Design review of a minibinder against TsaE

A loop phenylalanine is the most distinctive residue of this site on TsaE, a tRNA threonylcarbamoyladenosine biosynthesis protein from a Candidatus Saccharibacteria bacterium. The site also includes a helix bearing isoleucines and glutamates.

Target sequence: MEHMCTEKTWQMQSTSSADTEALGERVGARLKGGEVLELLSDLGGGKTTFVRGLARGAGSTDAVASPTFTISREYRASKYTIVHFDFYRLDEPGIIAEELREVINDPLSVVVIEWGDIVQDVLPQQRLSLHIAQTGDETRDITCQYAPELAYLLAGEKQ

Starting binder, 86 residues: GFTEADRAKMAEILRLVKKQLDYAAEDLKPFDDPDDIDAAEKQMGIFMRRMFRRASPEMQAEIAGDFEKFDRMHREIFDAARRRLQ

Each effect on binding described here is a judgment drawn from a modelled interface, so structures and outcomes alike are computed, not measured.

At the start, the binder's first two helices lie against that phenylalanine, target Phe69, and against target Ile71, Ile95 and Ile96. Each variant is built on the template, meaning the best design so far, and compared with it. Swaps always refer to the binder.

The R54M variant, altered in the second helix, is predicted to bind worse than the template. Binder Arg54 rests against target Ile95 and Glu99 and forms a salt bridge with Glu102. Methionine is long but uncharged, and the variant has no reliable placement on the target, plausibly because that pairing is lost.

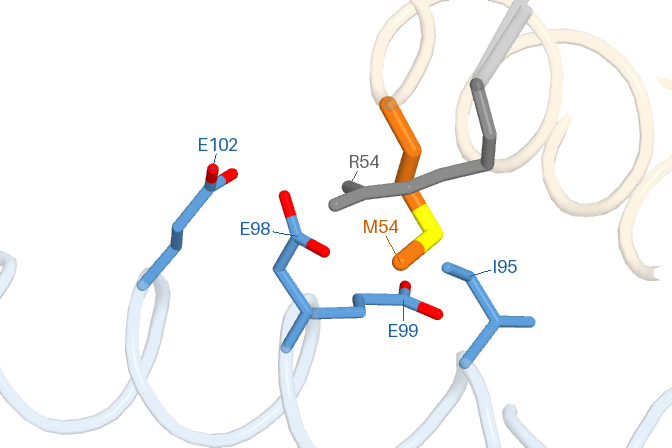
R54M beside target Ile95, Glu98, Glu99 and Glu102, with the old side chain gray, the new one orange and target residues blue. Here and below, any dashes link polar atoms that lie close in one sampled model; only those that persist from model to model count as bonds in the text.

The A40I swap is predicted to reduce affinity sharply. Binder Ala40, in the second helix, only grazes target Phe69, and with isoleucine no convincing complex emerges. A bulky, branched side chain may take space that the target's ring needs.

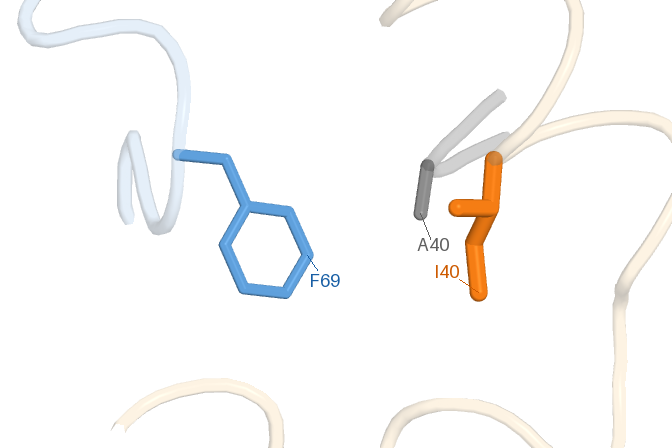
A40I near target Phe69, with the variant laid onto the earlier design's pose.

For M44F, the affinity prediction is an improvement over the template. Binder Met44, in the second helix, touches target Phe69, while phenylalanine reaches Thr70 as well. Binder Phe78 also gains contact with target Phe69, and binder Arg54 with target Glu98. A rigid aromatic ring probably fits this loop more snugly than a flexible chain. Phe44 joins the template.

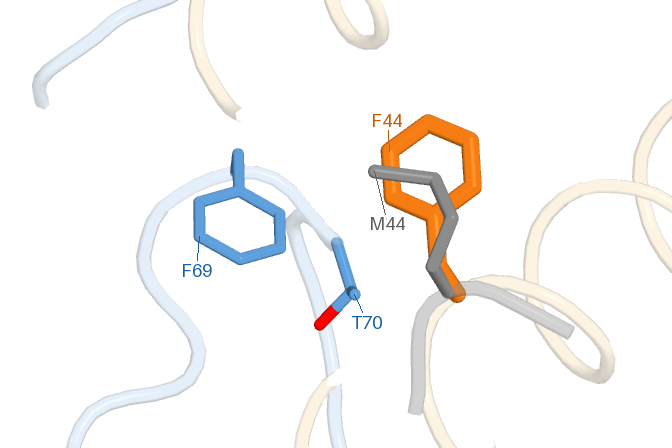
M44F beside target Phe69 and Thr70.

On this new template, the computed effect of R54M is strongly detrimental. Binder Arg54 now forms salt bridges with target Glu98 and Glu102, and methionine again leaves the binding arrangement uncertain. The added pairing with Glu98 may be why the same swap costs more here.

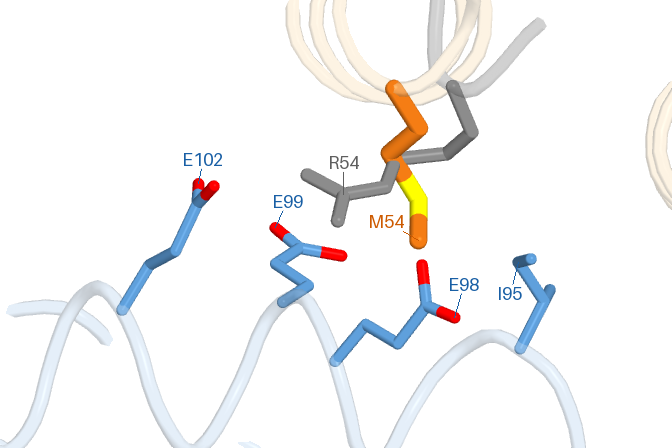
R54M with target Ile95, Glu98, Glu99 and Glu102.

The short version for R54Q is that weaker binding is expected. Glutamine only brushes target Ile95, Glu98 and Glu99, and the arginine's salt bridges are gone, although binder Arg50 gains packing against target Glu99. A neutral polar group seems a poor substitute for positive charge on this acidic patch.

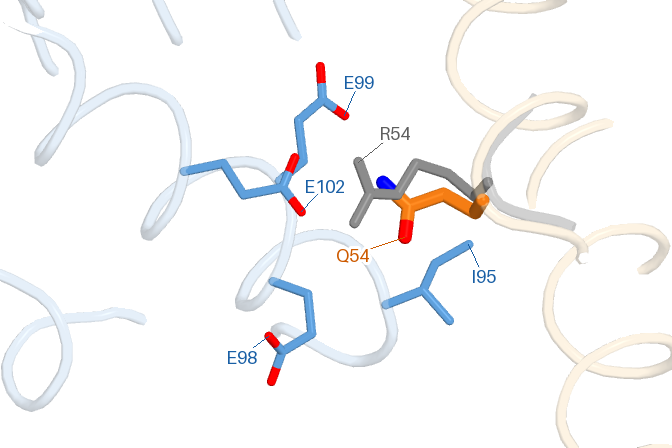
R54Q with target Ile95, Glu98, Glu99 and Glu102.

The variant combining Y23W and R72K is predicted to bind more strongly. In the binder's first helix, Trp23 lies against target Arg89 as the tyrosine did, offering a broader ring to the flat, charged group. Binder position 72, in the third helix, has no lasting target contact with either residue.

Elsewhere, binder Phe31 gains target Pro67 and Phe69, and binder Lys42 pairs with target Asp62. Binder Leu16, Lys19 and Phe47 lose contact with target Ile71, Asp91 and Thr70, respectively. This comparison cannot divide the credit between the swaps, and both are carried forward.

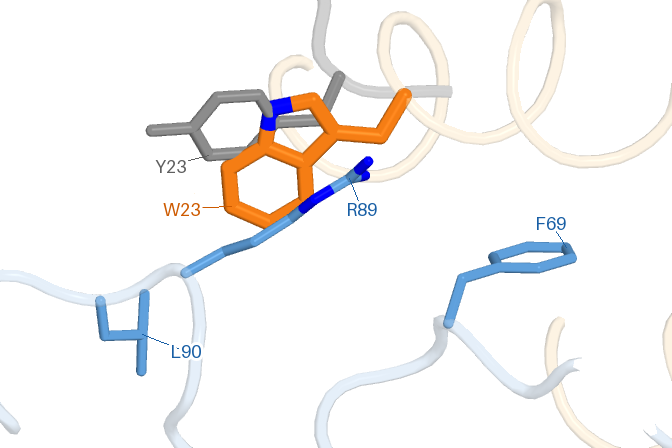
Y23W with target Phe69, Arg89 and Leu90.

Set against the template, the P30E variant is judged better in predicted binding, and Glu30 is kept. Neither residue at this position, late in the binder's first helix, holds a contact with the target, so the contacts do not explain the gain. Glutamate may simply suit the helix better than proline.

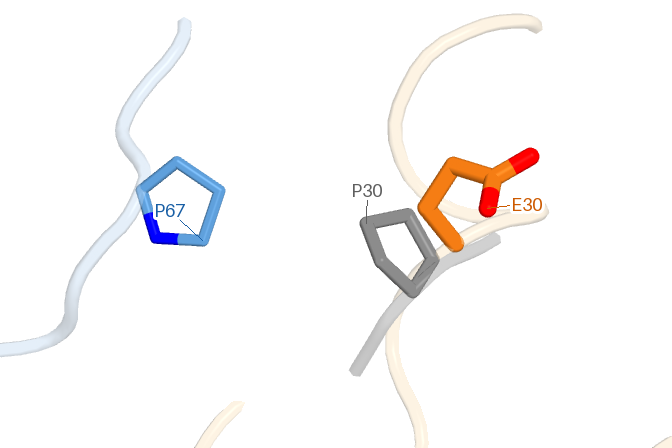
P30E with target Pro67.

The Q20K swap greatly reduces modelled affinity. Binder Gln20, in the first helix, hydrogen bonds to the backbone of target Phe69 and Ile71 and nestles against Thr70 and Ile71. The lysine variant cannot be placed with confidence. An amide both donates and accepts hydrogen bonds, whereas lysine only donates and brings a charge, which probably suits this backbone poorly.

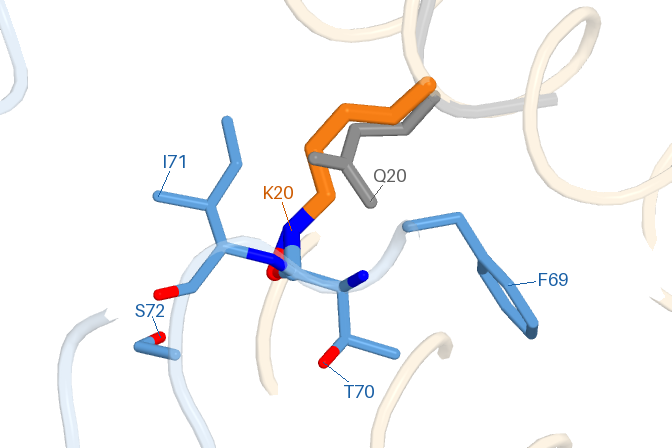
Q20K with target Phe69, Thr70, Ile71 and Ser72.

For W23V, predicted affinity declines from the template. Binder Trp23 by now spans target Phe69, Ile71 and Arg89, and valine keeps Phe69 and Arg89 but misses Ile71. Binder Phe31, Lys42 and Gln43 also lose their links to target Phe69, Asp62 and Glu74, respectively. This single swap suggests that the large ring's reach matters.

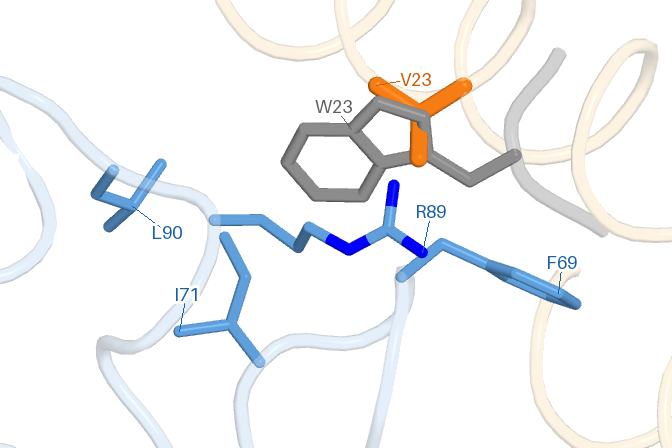
W23V with target Phe69, Ile71, Arg89 and Leu90.

The modelled effect of W23Y together with R54D is severely detrimental. The template's Arg54 pairs with target Glu98, Glu99 and Glu102, so aspartate would face like charges, while tyrosine shrinks the ring beside target Arg89. No dependable complex results. Repulsion is a reasonable suspicion, but neither swap is isolated here.

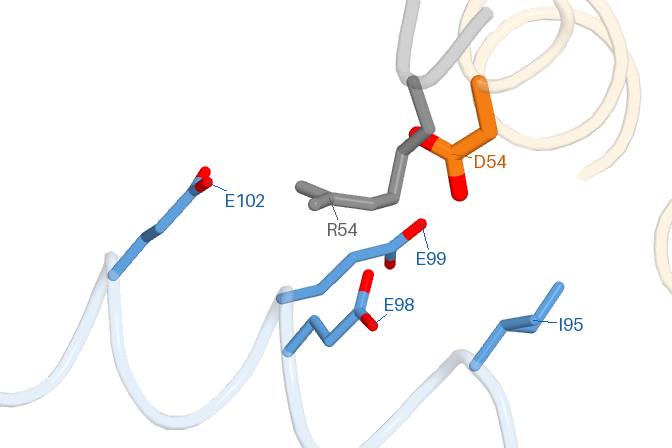
R54D with target Ile95, Glu98, Glu99 and Glu102.

In brief, R54G is expected to weaken binding. Glycine keeps none of the arginine's salt bridges or packing. Binder Lys9 also loses target Ile95, and binder Glu12 loses its contact with target Gly94 and its hydrogen bond to the Ile95 backbone, though binder Leu16 gains Ile95. The arginine may help seat this whole edge of the interface.

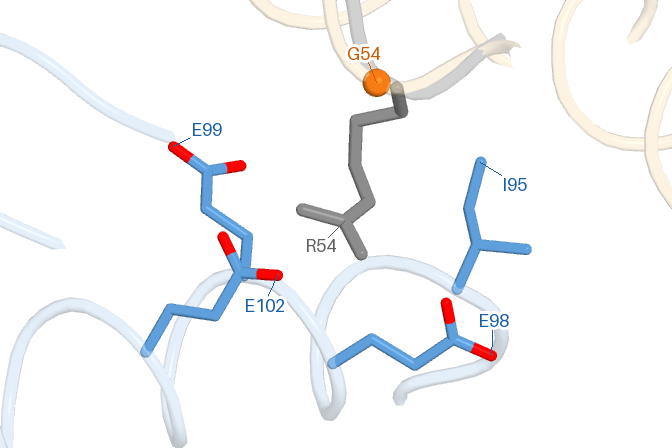
R54G with target Ile95, Glu98, Glu99 and Glu102.

The R50N variant is predicted to bind about as strongly as the template, which stays unchanged. Binder Arg50, in the second helix, hydrogen bonds to target Ser72 and forms salt bridges with Glu74 and Glu99. Asparagine hydrogen bonds to the same glutamates, so a neutral polar group appears sufficient here.

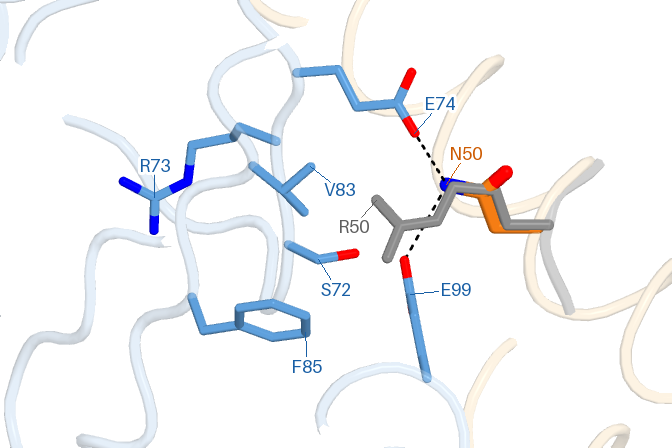
R50N with target Ser72, Arg73, Glu74 and Glu99.

Compared with the template, the R50Y variant has far worse computed binding. The arginine's polar contacts give way to a model with no trustworthy binding position. Since asparagine is tolerated, lost charge alone is an unlikely cause. More plausibly, a stiff, bulky ring does not fit near target Glu74 and Glu99.

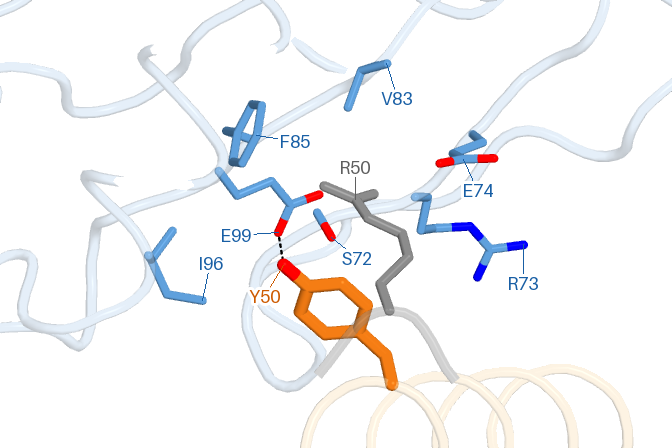
R50Y with target Ser72, Glu74, Val83, Phe85, Ile96 and Glu99.

The W23D swap is predicted to lower affinity by a wide margin. Where tryptophan covers target Phe69, Ile71 and Arg89, aspartate only skims Phe69 and Arg89. The same outlying contacts disappear as with valine, and new hydrogen bonds from binder Lys19 and Arg50 to the target backbone do not compensate. Broad nonpolar surface seems more useful here than a charge opposite to that of Arg89.

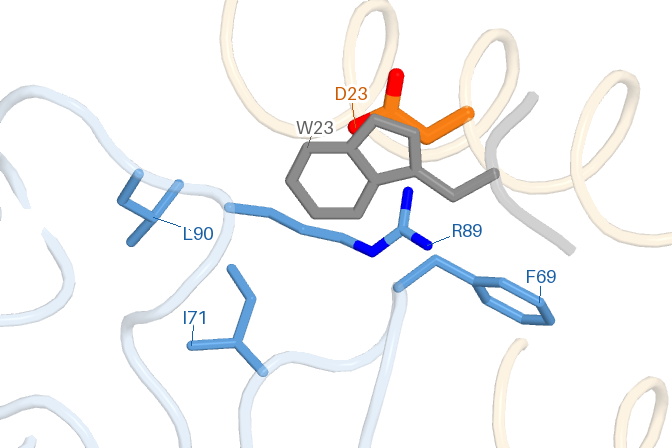
W23D with target Phe69, Ile71, Arg89 and Leu90.

For A11E, computed affinity improves on the template, and Glu11 is adopted. This position in the binder's first helix makes no persistent target contact before or after, and binder Lys42 loses its salt bridge to target Asp62. The contacts leave the improvement unexplained.

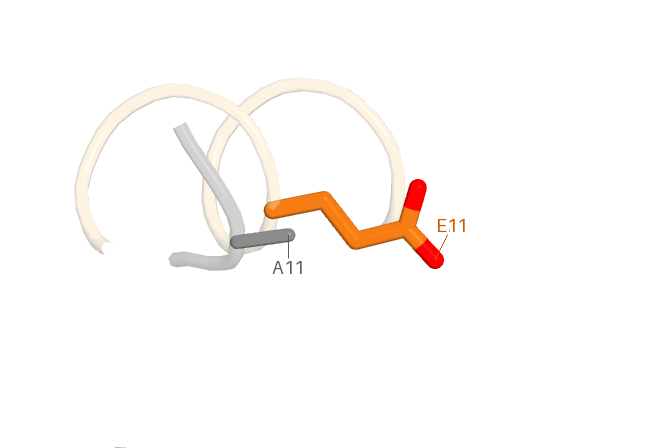
A11E, with no target residue close enough to be drawn.

The predicted effect of F78Y on binding is detrimental. Binder Phe78, in the third helix, sits against target Phe69, which tyrosine hardly reaches. Binder Trp23 also loses target Phe69 and Ile71, and binder Gln43 loses target Thr70, despite new contacts from binder Ile13, Gln20 and Phe31. The added hydroxyl may disturb the nonpolar packing around the target's ring.

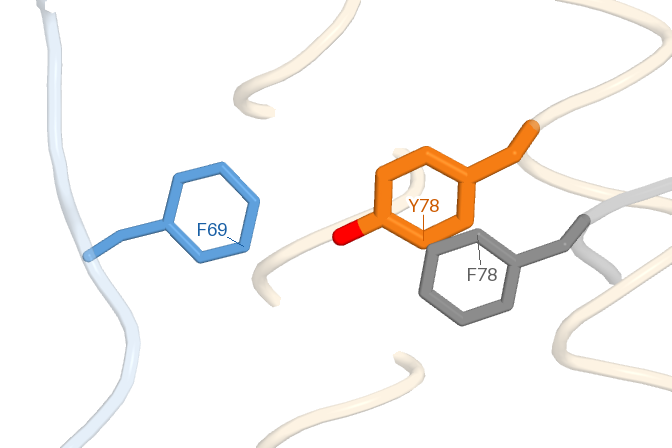
F78Y beside target Phe69.

The best design overall carries A11E, Y23W, P30E, M44F and R72K. It is predicted to bind far better than the starting binder, and its interface is modelled with confidence.

Final sequence: GFTEADRAKMEEILRLVKKQLDWAAEDLKEFDDPDDIDAAEKQFGIFMRRMFRRASPEMQAEIAGDFEKFDKMHREIFDAARRRLQ

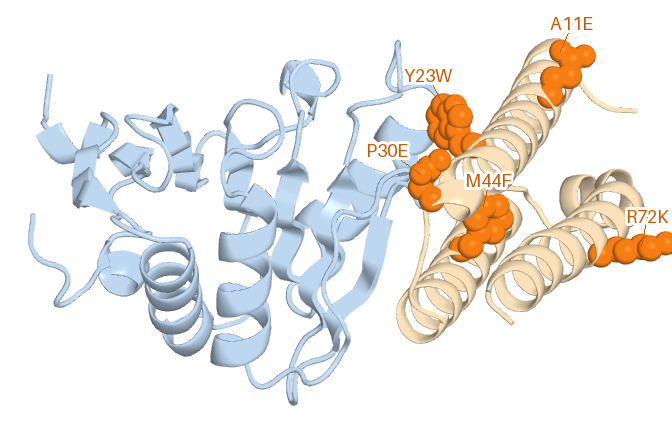
The whole final complex, with the target pale blue, the binder pale orange and side chains that differ from the start as orange spheres.

The predictions favor a close, largely nonpolar enclosure for target Phe69, built from binder Trp23, Ala24, Leu28, Phe31, Ala40, Phe44 and Phe78. Phenylalanine is preferred to methionine at 44 and to tyrosine at 78, and small alanine to isoleucine at 40. Position 23 does best with a large aromatic ring, which also reaches target Ile71, Arg89 and Leu90. Binder Leu16, Phe47 and Met51 cover target Ile96, and binder Asp27 pairs with target Arg89, though these positions are untested.

Among the binder's polar positions, the predictions favor glutamine at 20 for the target's loop backbone and arginine at 54 for target Glu98, Glu99 and Glu102. Either arginine or asparagine serves at 50, and glutamates at 11 and 30 help without steady contact. The choices they advise against are added bulk at 40, lysine at 20, tyrosine at 50 or 78, a small or acidic residue at 23, and loss of the positive charge at 54.